# A nanobody against a PqqD family protein

An arginine stands on a β-strand of the target, a PqqD family protein from Ilumatobacter sp., offering a positive charge, a long aliphatic stem and backbone hydrogen-bonding groups. Helices complete the site. All structures and binding effects described here come from computation, and none has been measured.

Target sequence: MSRGHDGVVTRGRTRRGSDVVWRAVPGFVTVASIDGTSVRASGSATAVWNLLPSADAEPIDVDEIVTRLAAEYRADEDEVRADTLRTLAAWEEIGCAVREP

Starting nanobody: QVQLVESGGGPVEAGGSLRLSCAASGRTFSIYNIAWFRQAPGKEREFLSVLTWGGGLLSIADSVKGRFTMSRDPAKITVYLQMNGLKPEDTAVYYCAADLTGIIRLEPRPSDFDDWGQGTQVTVSS

Numbering is sequential along each chain, not by an antibody scheme. Initially, CDR3 runs alongside the target strand: binder Gly102, Ile104 and Leu106 pair through their backbones with target Ser42, Arg40 and Ser38. Each candidate adds mutations to the incumbent, the best design so far.

## W53L + I103V

This candidate is predicted to bind more tightly and becomes the incumbent. In CDR3, Val103 keeps isoleucine's hydrophobic contacts with target Val39, Ala90 and Trp91 but gives up Ala45. Neither residue at CDR2 position 53 touches the target steadily, although nearby Leu57 gains contact with target Arg40. Neither mutation can be credited alone.

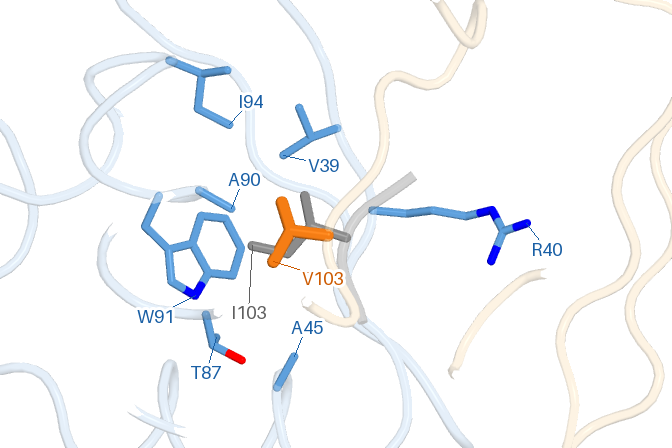
I103V near target Val39, Ala90 and Trp91, with the old side chain gray, the new one orange and target residues blue. Throughout, dashed lines are the polar contacts of just the one model drawn; the discussion ignores those that don't recur across predictions.

## I104V + L106D

The modelled interface deteriorates sharply, and the pair is dropped. Both CDR3 positions keep their backbone pairing, and Asp106 adds a hydrogen bond to target Ser38 and a salt bridge with Arg40. However, Val104 no longer rests against that arginine, and Asp106 lacks leucine's packing on target Val39 and Arg40. The polar gains apparently cannot repay the lost nonpolar contact.

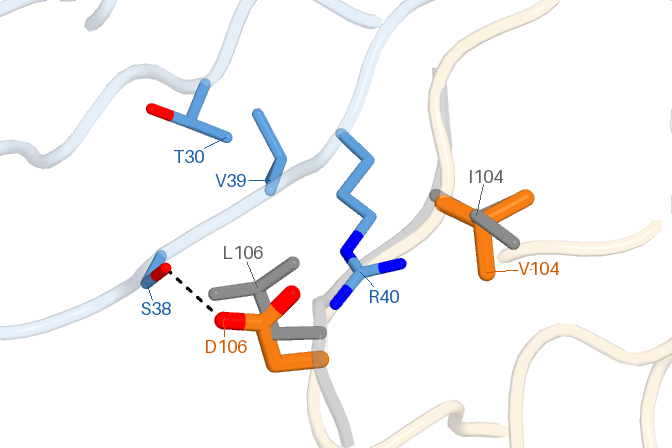
I104V and L106D beside target Ser38, Val39 and Arg40.

## L106D

Alone, L106D is expected to reduce affinity greatly, so the incumbent stays. Aspartate hydrogen-bonds to target Ser38 but again loses the packing on Val39 and Arg40, now without a salt bridge. In this pose, the position seems to suit a hydrophobic side chain.

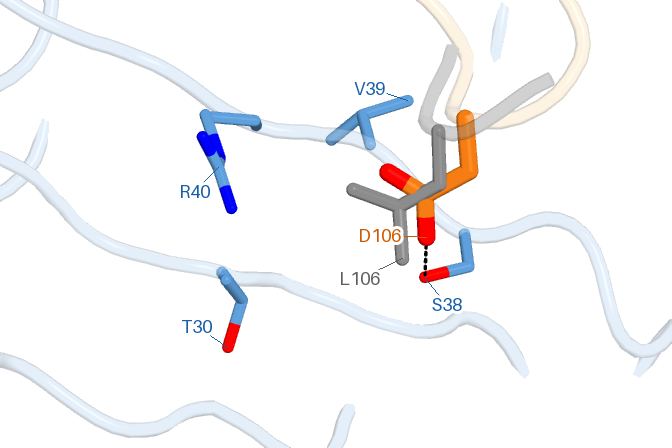
L106D with target Thr30, Ser38, Val39 and Arg40.

## Y32S + L106D

The modelled interface improves, and both mutations are carried forward. In CDR1, Tyr32 lay against target Gly43 and Ser44, whereas the smaller Ser32 touches Ala41 and hydrogen-bonds to Ser42. The pose shifts, and CDR3 slides two residues along the strand: binder Gly102, Ile104 and Asp106 now pair with target Arg40, Ser38 and Gly36. Binder Arg27 gains a salt bridge with target Glu79, and binder Phe29 a backbone bond with target Ser44.

Removing the tyrosine ring plausibly permits this new register, which moves the aspartate away from leucine's former contacts. Y32S rescues the L106D design, but its effect alone is untested.

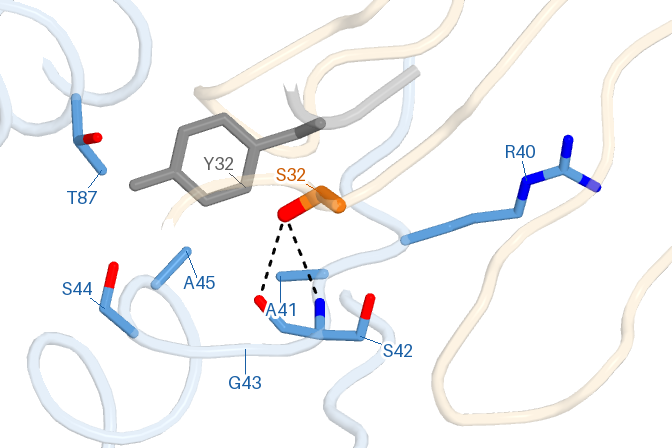
Y32S near target Ala41, Ser42, Gly43 and Ser44.

## T52S + V103F

Predicted binding is far weaker, with no reliable pose, and the incumbent stands. In CDR2, Thr52 touches target Phe28 and Arg40 and hydrogen-bonds to the latter, while binder Val103 fits against target Ala90 and Ile94. Serine removes a methyl group and phenylalanine may crowd the helix; either could be responsible.

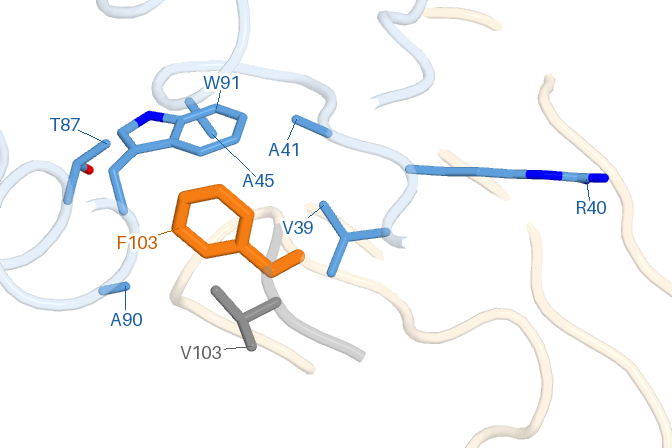
V103F among target Val39, Ala90 and Trp91.

## N33A

N33A is expected to reduce affinity substantially and is discarded. In CDR1, Asn33 hydrogen-bonds to the backbone of target Arg40, whereas alanine makes no lasting contact. The pose moves, and binder Arg27 loses its salt bridges with target Glu79 and Asp83. The asparagine probably helps hold the register.

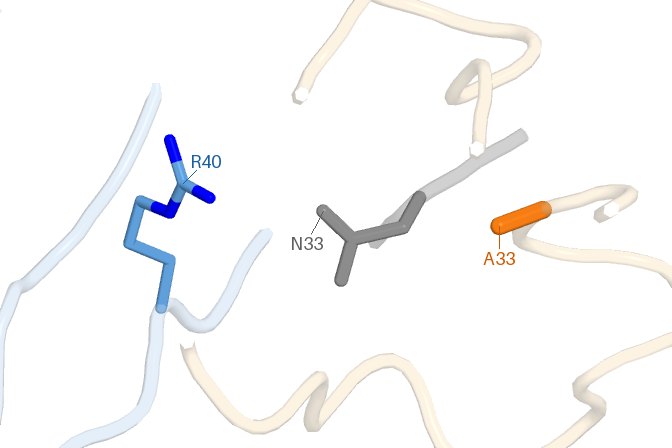
N33A beside target Arg40.

## I104T

Predicted affinity is essentially unchanged, so Ile104 stays. Threonine, also β-branched, preserves the backbone pairing with target Ser38, adds a hydrogen bond to it and touches Arg40. Meanwhile, CDR1 loses hydrogen bonds to target Ser42, Ser44 and Asp83, which may cancel the gain.

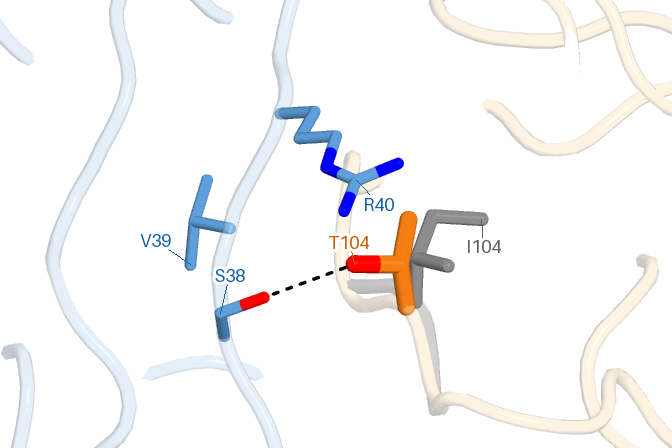
I104T alongside target Ser38, Val39 and Arg40.

## I31L

With I31L, the nanobody is predicted to bind more weakly, and the mutation is set aside. The backbone of Ile31 in CDR1 hydrogen-bonds to target Ser42, but leucine only grazes Ser42 and Gly43. Binder Leu57 and Ser59 also lose hold of target Arg40. Moving the side-chain branch may reshape the loop and disturb neighbouring CDR2.

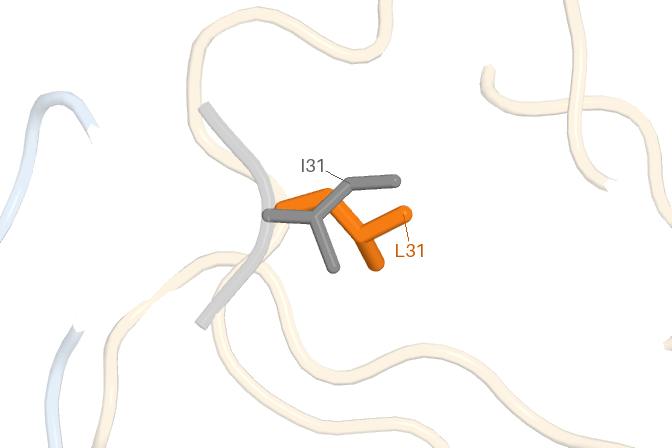
I31L, with no target residue near enough to be drawn.

## G102W + I104D

The modelled interface deteriorates severely, and neither mutation is kept. Binder Gly102 and Ile104 normally pair with target Arg40 and Ser38, but this candidate has no dependable pose. Either a bulky indole or a new charge could disrupt that close backbone approach.

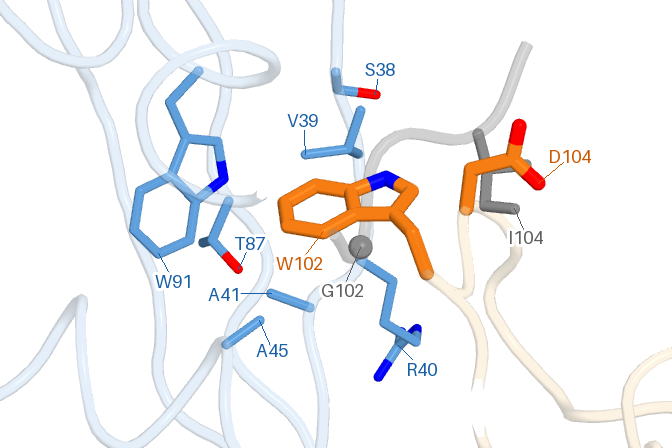
G102W and I104D near target Ser38, Val39, Arg40 and Trp91.

## G102N

G102N is expected to reduce affinity drastically, leaving the incumbent in place. Where glycine pairs with the backbone of target Arg40, asparagine yields no convincing complex. Since even this modest side chain is not accommodated, the position probably needs glycine's small size or backbone freedom.

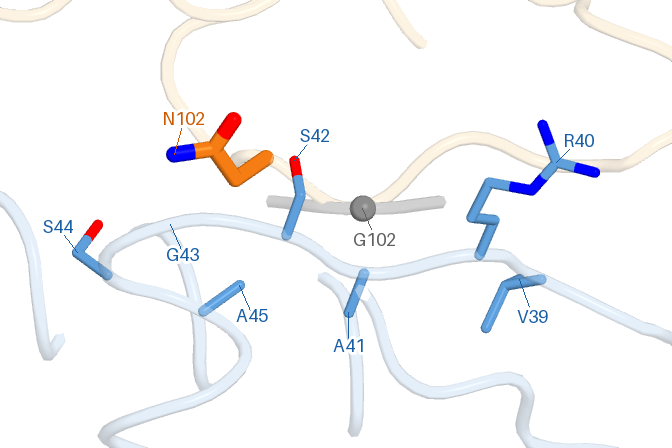
G102N near target Arg40, Ala41 and Ser42.

## S30L + I31Q

This CDR1 pair is predicted to bind much more weakly and is not retained. Leu30 loses serine's hydrogen bond to target Asp83, and Gln31 trades the backbone bond to target Ser42 for contact with Gly43 and Ser44. Binder Gly102 returns to its original partner, target Ser42, suggesting that the mutations, individually or together, undo the newer register.

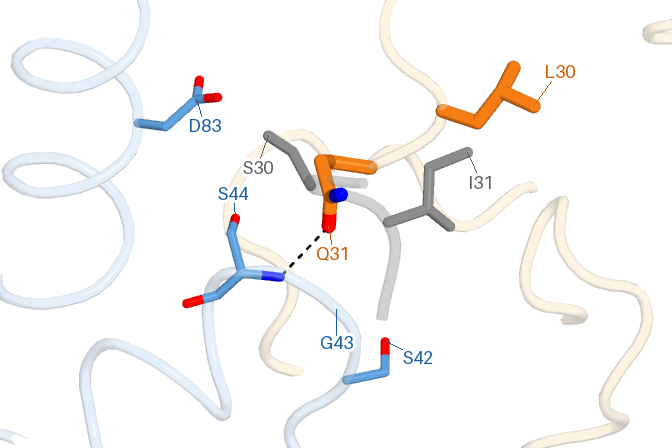
S30L and I31Q with target Ser42, Gly43, Ser44 and Asp83.

## G54F + D106E

Here the modelled interface deteriorates greatly, with no trustworthy pose, and the incumbent remains. In CDR2, the backbone of Gly54 hydrogen-bonds to target Ser42, while binder Asp106 pairs with target Gly36. One mutation adds a ring and the other lengthens an acid; this candidate cannot separate their effects.

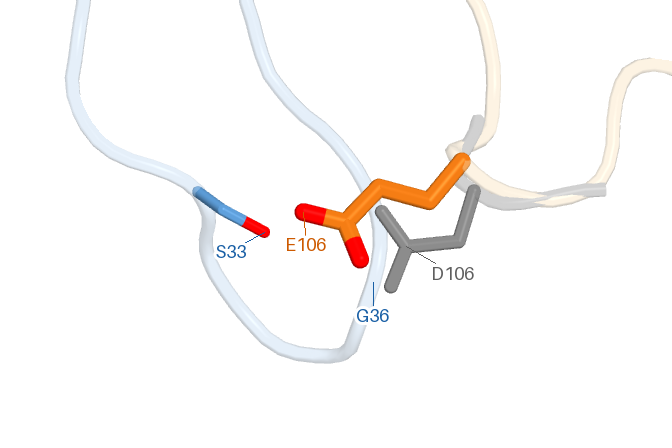
D106E, laid onto the incumbent's pose, near target Ser33 and Gly36.

## S32P

S32P is expected to reduce affinity markedly and is rejected. Proline has neither a hydroxyl nor a backbone NH, and serine's contacts with target Ala41 and Ser42 disappear. The pose shifts, and binder Phe29 and Ile31 lose their backbone bonds too. Small size alone appears insufficient here.

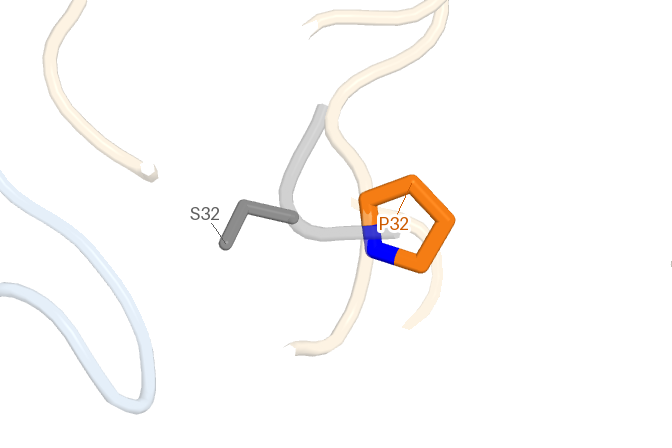
S32P, with the old binder laid onto the new pose and no target residue near enough to be drawn.

## G54F

By itself, G54F is predicted to bind far more weakly, so glycine stays. No credible pose remains to preserve the backbone bond to target Ser42, probably because the ring crowds the target or distorts CDR2. This mutation suffices to explain the result with D106E, whose own effect is unknown.

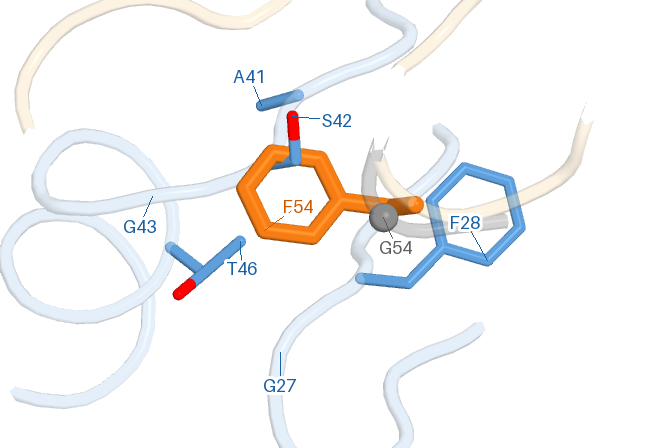
G54F, laid onto the incumbent's pose, near target Phe28, Ala41 and Ser42.

## L100I

L100I is expected to enhance affinity and gives a new incumbent. In CDR3, Leu100 made a backbone hydrogen bond to target Thr87, whereas isoleucine lies against Asp83 and Arg86 on the same helix. Its β-branched shape may fit the nonpolar parts of those side chains better. The gain comes despite binder Ser30 and Ile31 losing hydrogen bonds to target Asp83 and Ser42.

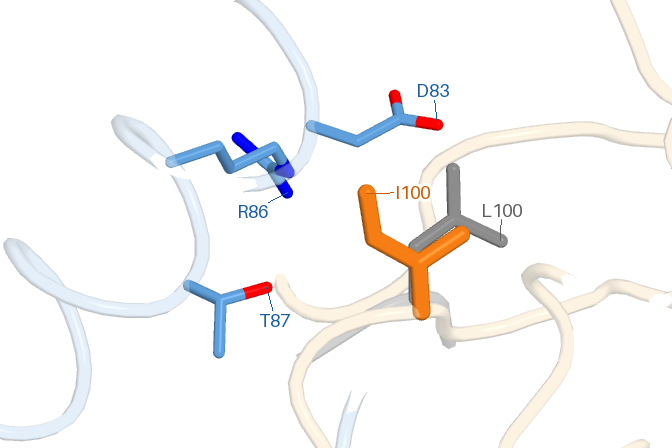
L100I against target Asp83, Arg86 and Thr87.

## G102R + D114E

The modelled interface deteriorates profoundly, and the pair is discarded. Without a reliable pose, neither Gly102's pairing with target Arg40 nor the salt bridge from CDR3 Asp114 to target Arg86 can be traced. Glutamate conserves the charge, so, given G102N, the bulky arginine is the likelier cause.

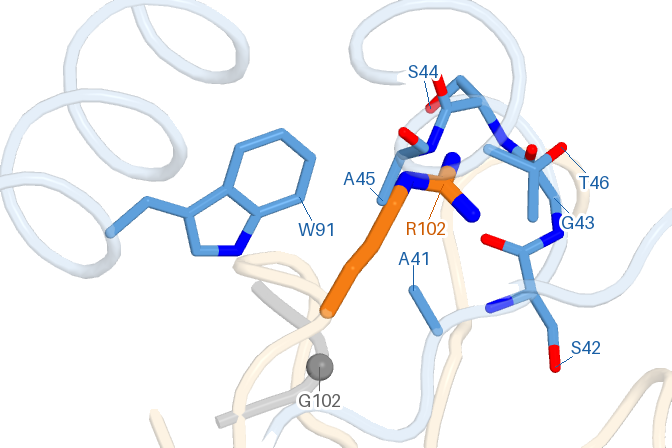
G102R, laid onto the incumbent's pose, near target Ala41, Ala45 and Trp91.

## S30D + G102H

Much weaker binding is predicted, again without a settled pose, and the incumbent is kept. Binder Ser30 only brushes target Ser44 and Asp83, and an aspartate there might repel the latter. Histidine replaces the glycine paired with target Arg40, which fits the earlier losses at position 102, although neither mutation is isolated.

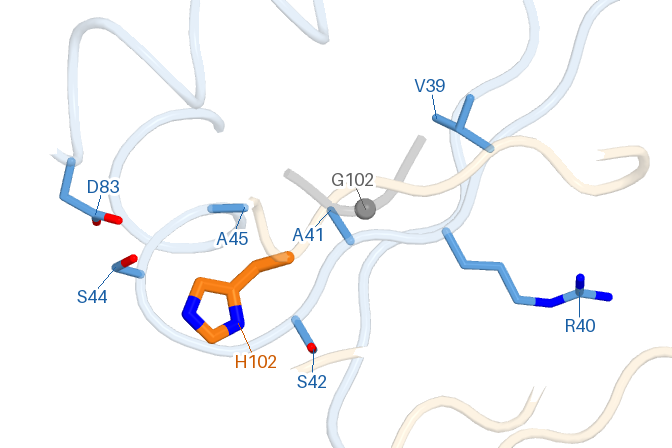
G102H near target Val39, Arg40, Ala41 and Ser42.

## What the target asks of a binder

The best design carries Y32S + W53L + L100I + I103V + L106D. Its interface is confidently modelled, and it is predicted to bind far more tightly than the starting nanobody.

Final sequence: QVQLVESGGGPVEAGGSLRLSCAASGRTFSISNIAWFRQAPGKEREFLSVLTLGGGLLSIADSVKGRFTMSRDPAKITVYLQMNGLKPEDTAVYYCAADITGVIRDEPRPSDFDDWGQGTQVTVSS

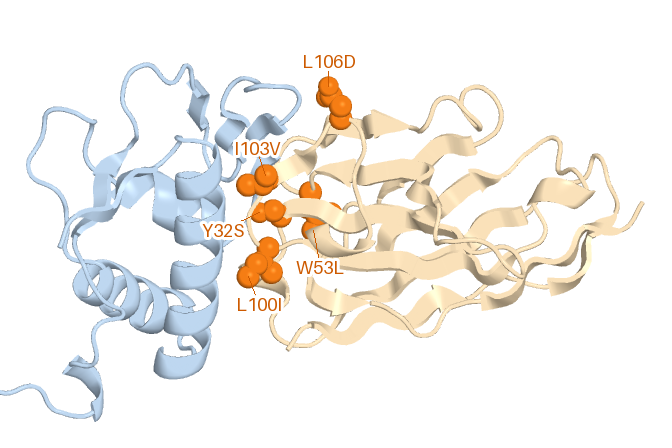
The final complex, with the target pale blue, the binder pale orange and side chains that differ from the start as orange spheres.

The predictions favor backbone pairing of binder Gly102, Ile104 and Asp106 with target Arg40, Ser38 and Gly36. Position 104 also accepts threonine, while aspartate at 106 is favored only alongside Ser32. Around target Arg40 and Ser42, the models favor small or polar binder residues: Ser32, Asn33, Thr52, Gly54 and Ser59.

On the target helices, they favor compact, β-branched side chains, with binder Ile100 against Asp83 and Arg86 and binder Val103 against Ala90 and Ile94. Complementary charges flank this packing: binder Arg27 meets target Glu79 and Asp83, and binder Asp114 meets target Arg86.

The predictions argue against adding bulk at binder Gly54 or Gly102, placing proline at 32, removing the Asn33 amide or swapping Ile31 for leucine. An extra hydrogen bond or salt bridge seems of little value when it costs packing or other bonds that hold the loops in register.